# Fitting a helical minibinder to an ArpU family regulator

How do you recognise a surface that mixes charged groups with exposed nonpolar ones? The site on this target, a phage transcriptional regulator of the ArpU family from Lactobacillus, has helices bearing lysine, arginine, glutamate and aromatic side chains beside a largely polar loop with a leucine in it. A binder has to cover nonpolar surface while giving partners to any polar groups it takes out of water.

Target sequence: MERKDVNEFLKKDFWGYMYDGGIHPGKLTGASFDLAPSGHSNINTTEKSYVEILSKAERAEYLALTILRAIKECTNLTYHGKHRAILEAYYIENLNNSQVRLKVGMTDAEYKPAKKAALIEFIKRYDYWREARDCPELPELFYPQKTKKHPKAIEK

Starting binder, 78 residues: MRKLSRAEKKRQGRLLEAQVRVNRMIQGVEAEIGEVGRFVAENPGDEAARRKLESLEAQHATLVKQFDKITKELDELD

The predicted pose of the binder on its target:
């Protein structure tokens, strides 16, 4: 299975699952946010096509909630970079890096390492929940490293 | 990120869950430190409040050590 850039995944694929699953973006950062699945099997029809449509939306919701659980369970400690707060502000509230940094109360020097650490923690929790909740549709993720300058060649 | 064995995944899961619990406890203690710390600043002669703040700071230090231990164990699985 092809690995995916965690930043692209959180900006695009995650929002695709939320949209397909009927999760309204405005409800994700409120105090009333609920991680429980809203899917119900109370379908009053025997038509296979209608059941398949609801099943696809319910599956997308399940995948989105799995990703959200990984975000919501990230650490949120003043001393350790407020990983959850950074991820929610940047990827759910769509604030830019300067806005996120000011919101979490960090200097530029503190923010960059904290955001990297937040994404690395997210990937670990995401990998755990992806398998634990049986989500083979969700790709493995990686954190992109900076474009490496070629190290000076050692003559062969 | 390497592939973990089934046993390593179970340990990882227990560590991740423990870290969530310790994180919640730290957040609670930090909130109390904020409240008591403000009271102490406004009432510098209140010795009972100062002792409570010292106790909360000691609890916080213990919880941070536990959090860091869990983090170290999680990093060893990478």
């Amino acid at each position: 299975m092809e690995r995916k850039d965690v930043n692209e995944f959180l900006k695009k694929d995650f929002w695709g699952y939320m949209y397909d699953g009927g999760i309204h973006p405005g409800k994700l950062t409120g105090a009333s946010f609920d991680l429980a699945p809203s899917g119900h099997s109370n379908i009053n029809t025997t038509e296979k096509s209608y059941v398949e449509i609801l099943s696809k939306a319910e599956r997308a919701e399940y995948l989105a909630l799995t990703i959200l659980r990984a975000i919501k369970e990230c650490t949120n400690l003043t001393y350790h970079g407020k990983h959850r707060a950074i991820l929610e502000a940047y990827y759910i509230e769509n604030l830019n890096n300067s806005q996120v940094r000011l919101k979490v109360g960090m200097t530029d020097a503190e923010y960059k390492p904290a955001k990297k650490a937040a994404l690395i923690e997210f990937i670990k929790r995401y990998d755990y929940w992806r398998e634990a909740r049986d989500c083979p549709e969700l790709p493995e993720l990686f954190y992109p490293q900076k474009t490496k300058k070629h190290p000076k060649a050692i003559e062969k | 990120m390497r592939k973990l064995s089934r046993a390593e995944k179970k340990r990882q899961g227990r560590l991740l869950e423990a870290q969530v619990r310790v994180n919640r406890m730290i957040q609670g203690v930090e909130a109390e430190i904020g409240e008591v710390g403000r009271f102490v600043a406004e009432n510098p002669g209140d010795e009972a409040a100062r002792r409570k703040l010292e106790s909360l700071e000691a609890q916080h230090a213990t919880l941070v050590k536990q959090f860091d231990k869990i983090t170290k164990e999680l990093d060893e699985l990478d």

All structures and outcomes here are predicted by a model; none comes from an experiment. Each variant is built on, and compared with, the best design so far, called the working design. Residues belong to the binder unless marked as the target's.

## 1. Lys9 to Asn, Gly13 to Ile, Gln19 to Tyr

All three sit in the first helix. Lys9 forms a salt bridge with target Glu131, Gly13 grazes target Tyr128, and Gln19 rests on target Thr75 while hydrogen bonding to target Arg125.

The variant ranks worse and has no reliable pose. Lost charge pairing or added bulk could be responsible, but the effects cannot be separated.

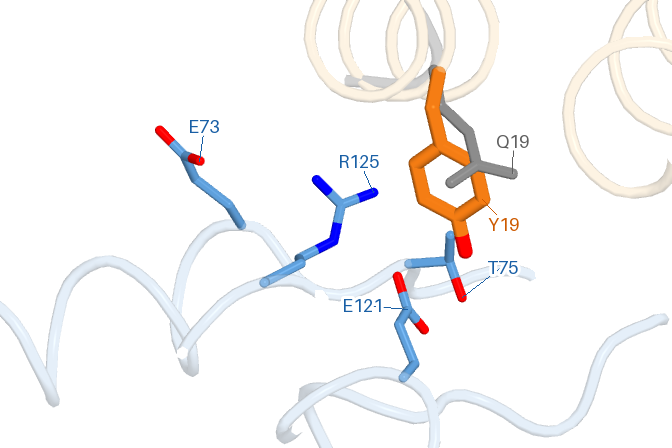
Gln19 to Tyr, overlaid on the earlier pose near target Thr75 and Arg125, with the old side chain gray, the new one orange and target residues blue. Throughout, dashed lines are the polar contacts of just the one model drawn; the text follows the consensus of the predictions, so the two can differ.

## 2. Gln12 to Leu, Ile26 to Leu, Asp78 to Glu

In the first helix, Gln12 brushes target Tyr128 and Ile26 lies against target Leu77. Asp78, at the C-terminus, pairs with target Lys124.

This combination is inferior by the score, and its placement is uncertain. Two of the replacements are conservative, but even these change shape or reach.

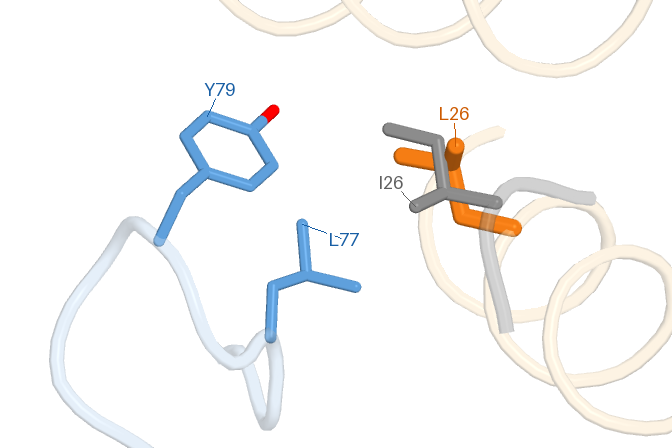
Ile26 to Leu, beside target Leu77 and Tyr79.

## 3. Gln19 to Asn

This shortens the side chain that touches target Thr75 and Arg125 by one methylene.

The modelled interaction gets weaker, with no dependable pose. The shorter amide may be unable to reach both partners.

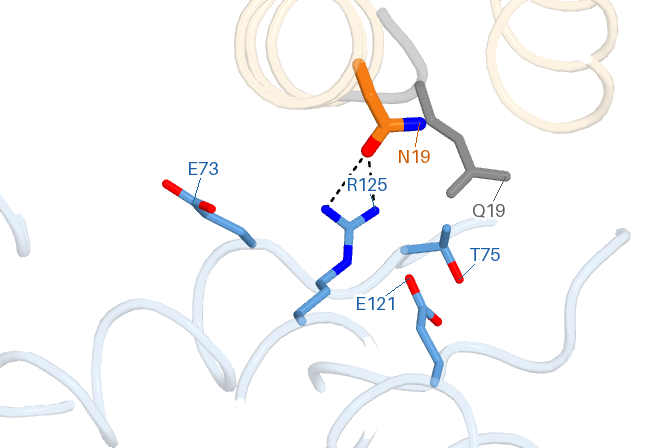
Gln19 to Asn, with target Glu73, Thr75, Glu121 and Arg125.

## 4. Asp75 to Trp

Asp75, late in the binder's second helix, makes a salt bridge with target Lys124.

Tryptophan ranks worse, and the model cannot place the binder with confidence. Trading a small carboxylate for a large neutral ring plausibly costs attraction to the lysine.

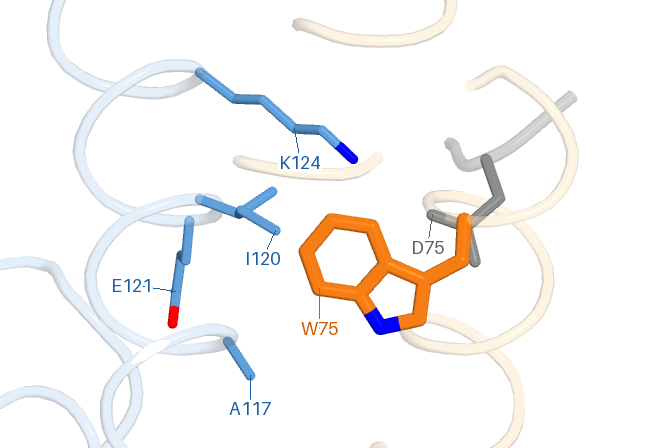
Asp75 to Trp, near target Glu121 and Lys124.

## 5. Met1 to Asn

Met1, at the N-terminus, has no consistent contact with the target.

The ranking is essentially unchanged, although the pose is uncertain. A residue without a partner probably has little to lose, and the starting sequence remains the working design.

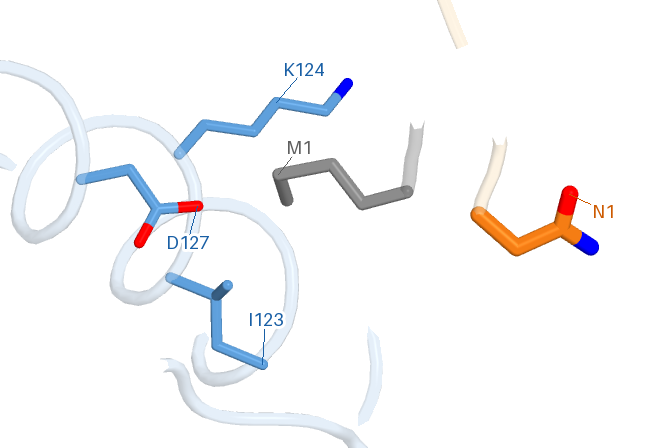
Met1 to Asn, with target Ile123, Lys124 and Asp127.

## 6. Leu16 to Trp, Val20 to Ala, Phe67 to Glu

In the first helix, Leu16 lies against target Arg125 and Tyr128, its backbone hydrogen bonding to that arginine, and Val20 touches target Glu73. From the second helix, Phe67 covers target Thr75, Leu77 and His80.

The result is inferior by the score and lacks a trustworthy pose. Three nonpolar contacts are disturbed together, so none can be singled out.

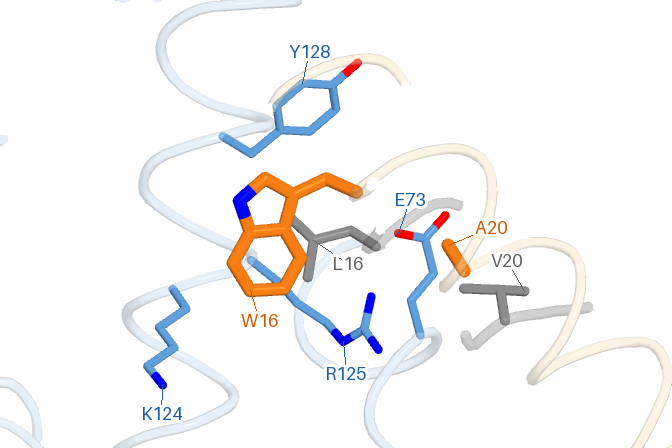
Leu16 to Trp and Val20 to Ala, facing target Glu73, Arg125 and Tyr128.

## 7. Asn23 to Ser

Asn23, in the first helix, presses against Thr75 and Leu77 of the target's loop.

The modelled interaction gets much stronger, and this variant becomes the working design. Ser23 keeps the contact with target Thr75 and gives up the one with target Leu77, so added contact does not explain the gain. A smaller side chain may let the helix settle against the loop without burying an awkward amide.

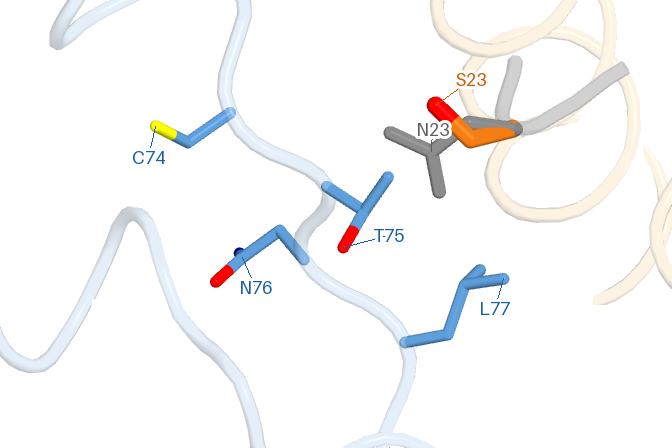
Asn23 to Ser, against target Cys74, Thr75, Asn76 and Leu77.

## 8. Asp68 to Glu

In the new working design, Asp68 of the second helix only skims target Tyr79 and His80.

The score hardly moves, so Asp68 stays. Glu68 finds no lasting partner, which suggests that the position is peripheral.

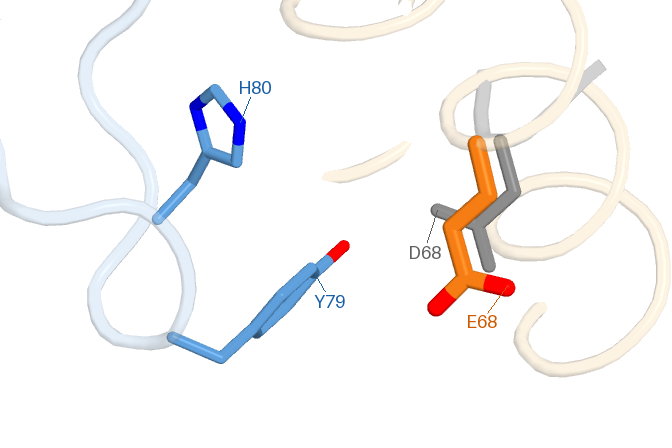
Asp68 to Glu, near target Tyr79 and His80.

## 9. Gln19 to Asn, with Ser23 present

The replacement from variant 3 returns in a new background, where Gln19 still contacts target Thr75 and Arg125.

It ranks far worse. Asn19 keeps the hydrogen bond to target Arg125 but leaves target Thr75. Elsewhere, Leu16 loses its backbone hydrogen bond to the arginine, while Asp68 gains one to target Tyr79. Glutamine's length seems to let the helix engage the loop and the arginine together.

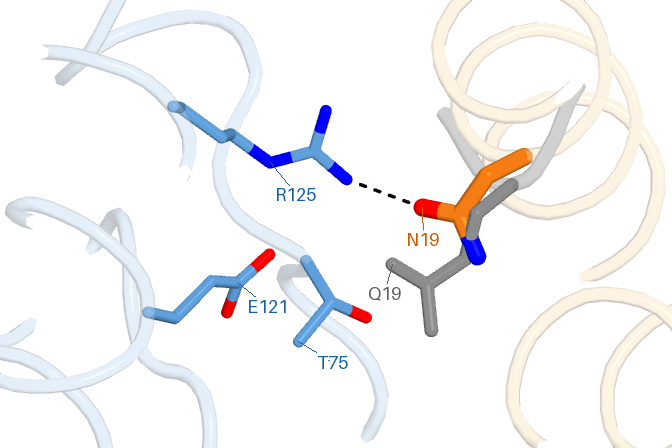
Gln19 to Asn, with target Thr75, Glu121 and Arg125.

## 10. Gly13 to Trp, Leu16 to Gly, Ser23 to Phe

Gly13 is at the edge of target Tyr128, Leu16 sits on target Arg125 and Tyr128, and Ser23 meets target Thr75.

This variant is greatly inferior by the score, with no credible pose. Crowding at 13 or 23 and a gap at 16 are all possible causes.

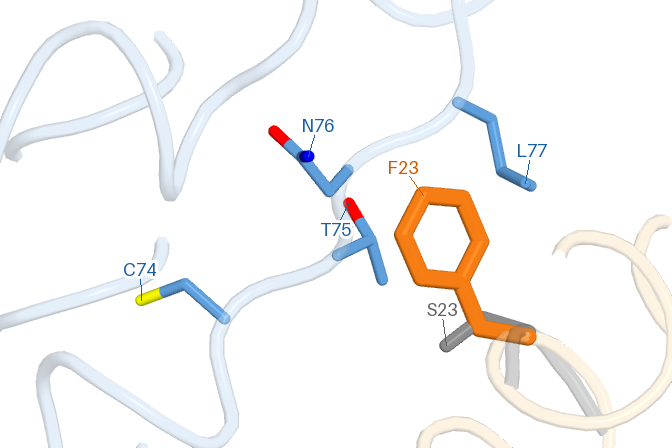
Ser23 to Phe, overlaid on the earlier pose beside target Thr75, Asn76 and Leu77.

## 11. Leu16 to Gln

Only the leucine lying against target Arg125 and Tyr128 changes here.

The modelled interaction becomes much weaker, and no reliable pose emerges. Glutamine is similar in size, so polarity or shape is the likely problem. An aromatic ring and the hydrocarbon stem of an arginine make a natural seat for leucine.

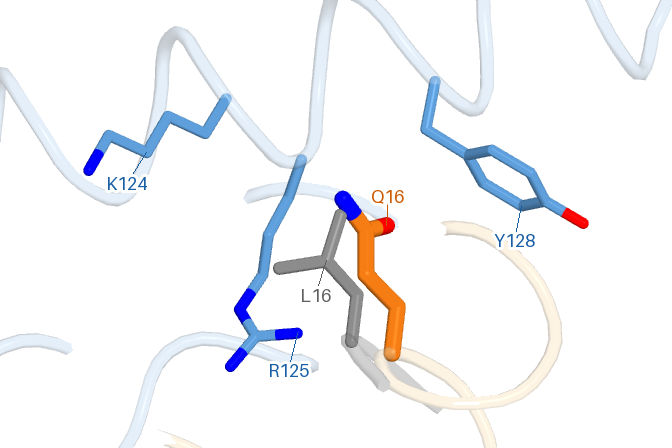
Leu16 to Gln, facing target Lys124, Arg125 and Tyr128.

## 12. Asp78 to Tyr

The terminal Asp78 forms a salt bridge with target Lys124.

Tyrosine ranks worse. It lies against the lysine, but that contact apparently does not repay the lost charge pair.

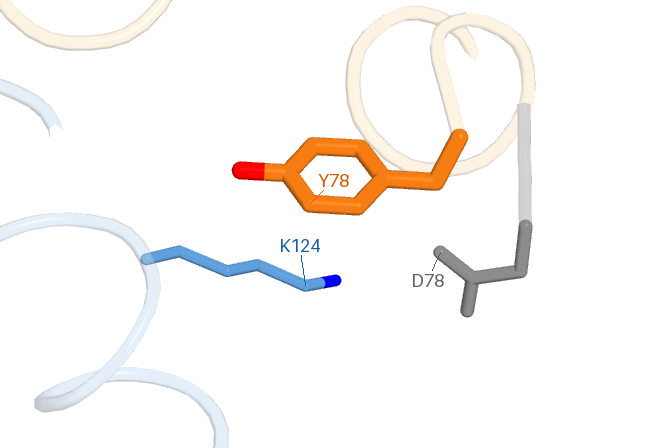
Asp78 to Tyr, beside target Lys124.

## 13. Asp78 to Glu

The same partner of target Lys124 now keeps its charge and gains a methylene.

By the score, the variant is inferior. Glu78 makes no persistent contact with the target. Taken with the tyrosine result, this suggests that both the charge and its placement matter.

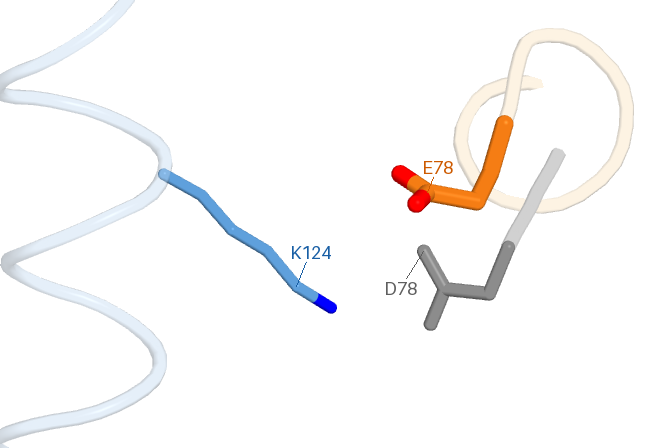
Asp78 to Glu, near target Lys124.

## 14. Phe67 to Leu

Phe67 spreads its ring over target Thr75, Leu77 and His80.

With leucine, the modelled interaction is far weaker and the placement uncertain. Hydrophobicity alone seems insufficient. The broad ring may be needed to cover the loop, or to support the binder's own helix packing.

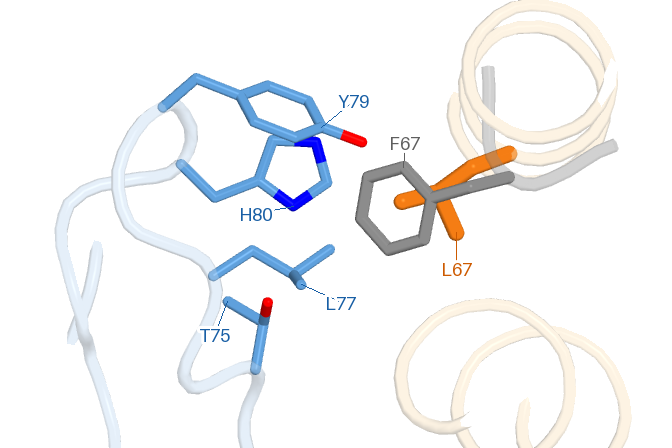
Phe67 to Leu, with target Thr75, Leu77, Tyr79 and His80.

## 15. Leu16 to Asp

An acid takes the place of the leucine that contacts target Arg125 and Tyr128.

The variant ranks much worse and yields no dependable pose. A nearby arginine does not guarantee a useful salt bridge. As with glutamine, the likely cost is putting a polar group where nonpolar packing is needed.

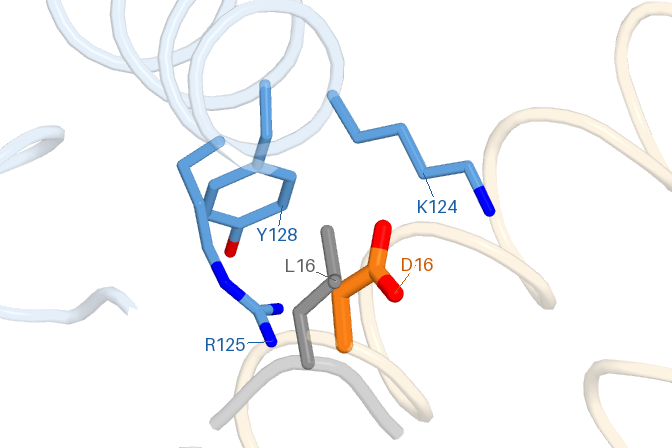
Leu16 to Asp, facing target Lys124, Arg125 and Tyr128.

## 16. Glu17 to Gln, Gln27 to Glu, Gly28 to Pro

Along the first helix, Glu17 hydrogen bonds to target Tyr128, Gln27 lightly touches target Asn76 and Leu77, and Gly28 has no regular partner.

The combination is superior by the score, and all three replacements enter the working design. Glu27 rests on target Asn76 and forms a salt bridge with target Arg84, while the unchanged Glu30 gains hydrogen bonds to the side chain and backbone of target Thr78. Gln17 only brushes target Tyr128 and Trp129, and Pro28 makes no steady contact.

The new charge pair is an appealing explanation, but this variant cannot assign credit. Proline often strains a helix, so Pro28 may simply be tolerated.

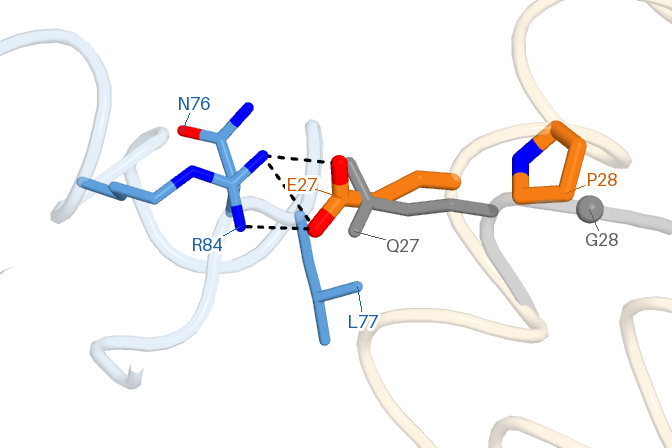
Gln27 to Glu and Gly28 to Pro, near target Asn76, Leu77 and Arg84.

## 17. Val64 to Met

Val64, in the second helix, makes no stable contact with the target.

The modelled interaction gets stronger, and Met64 is carried forward. It reaches target Leu77, joining Ile26 and Phe67 there. The longer, flexible side chain probably covers nonpolar surface that valine cannot reach.

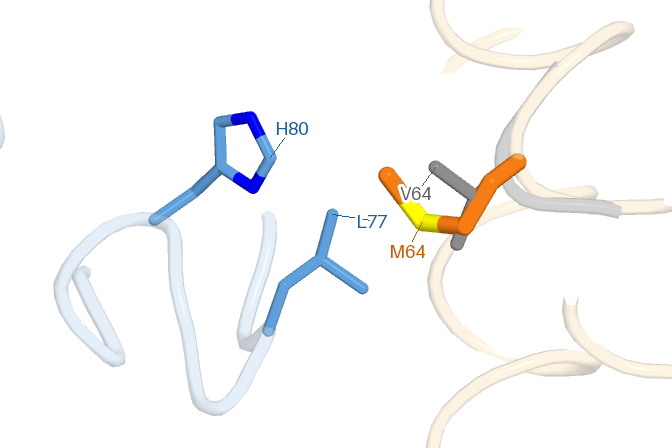
Val64 to Met, beside target Leu77 and His80.

## 18. Leu16 to Ala, Gln17 to Arg, Val20 to Lys

Leu16 now contacts target Lys124 as well as target Arg125 and Tyr128. Gln17 hydrogen bonds to target Glu73, which Val20 also touches.

The variant ranks far worse, without a convincing pose. Positive charges near a glutamate look sensible, but any benefit is outweighed. Shrinking Leu16 is a suspect, given the earlier results there, though it is not isolated.

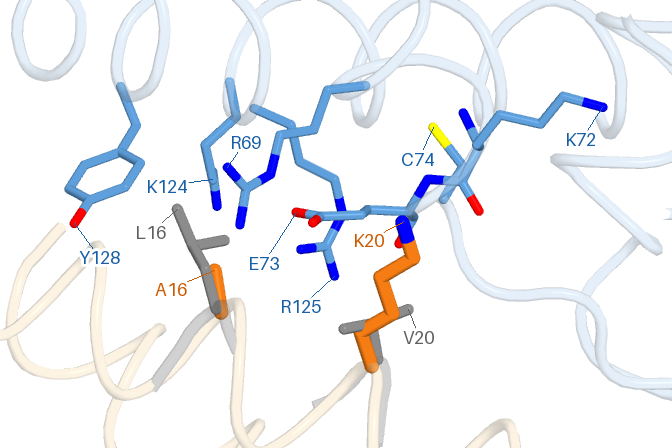
Leu16 to Ala and Val20 to Lys, overlaid on the earlier pose near target Glu73, Arg125 and Tyr128.

## 19. Glu27 to Gln

Glu27 lies on target Asn76 and pairs with target Arg84. Restoring glutamine removes the charge while keeping nearly the same shape.

The reversion is far inferior by the score. Gln27 only grazes target Asn76 and Leu77. Leu16 also loses target Lys124, and Ser23 loses both its contact with target Thr75 and a hydrogen bond to the backbone of target Asn76. This isolates the value of Glu27 in this background and suggests that its salt bridge helps seat the whole helix.

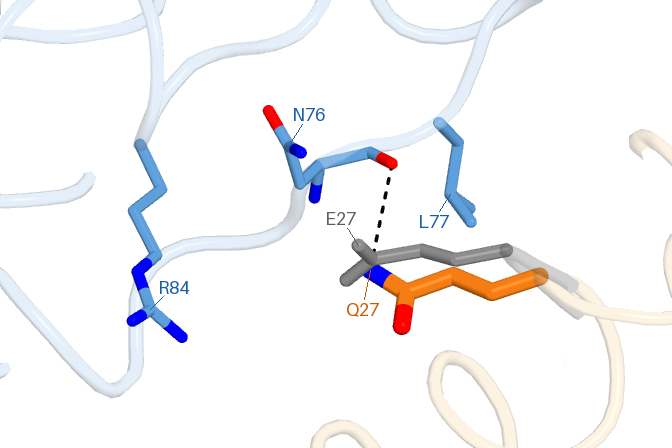
Glu27 to Gln, with target Asn76, Leu77 and Arg84.

## What this target wants

The best design is variant 17, which carries Gln17, Ser23, Glu27, Pro28 and Met64. It ranks far better than the start, and its predicted interface is confident.

Final sequence: MRKLSRAEKKRQGRLLQAQVRVSRMIEPVEAEIGEVGRFVAENPGDEAARRKLESLEAQHATLMKQFDKITKELDELD

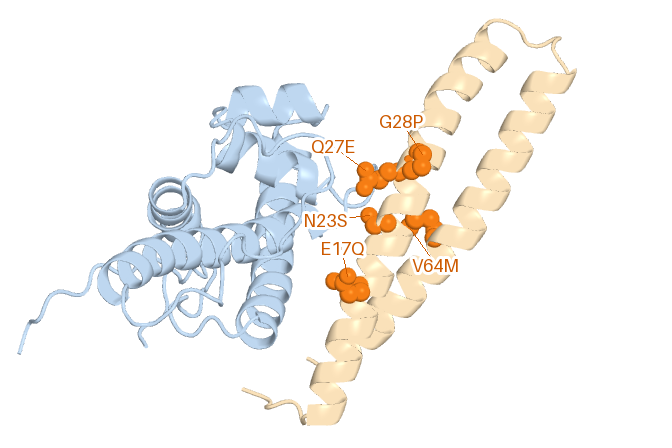
The final complex, with the target pale blue, the binder pale orange and the side chains that differ from the start as orange spheres.

At the target's loop, the predictions favor a small serine at 23, with nonpolar cover for target Leu77 from a long methionine at 64 and an aromatic ring at 67, alongside Ile26. Further along the first helix, they favor leucine at 16 against target Arg125 and Tyr128, and glutamine at 19, long enough to span target Thr75 and Arg125.

Among the charges, they favor glutamate at 27 for target Arg84 and aspartate at 78 for target Lys124. Lys9, Gln17, Val20 and Glu30 also contact the target, as does Arg24, which hydrogen bonds to the backbone of target Lys72 but sits near the like charge of target Arg84. None of these is tested alone.

The predictions argue against polar side chains at 16, a shorter amide at 19, leucine at 67, removing the charge at 27, tryptophan at 75, and a longer or aromatic residue at 78. At this site, even a single methylene can change the predicted fit.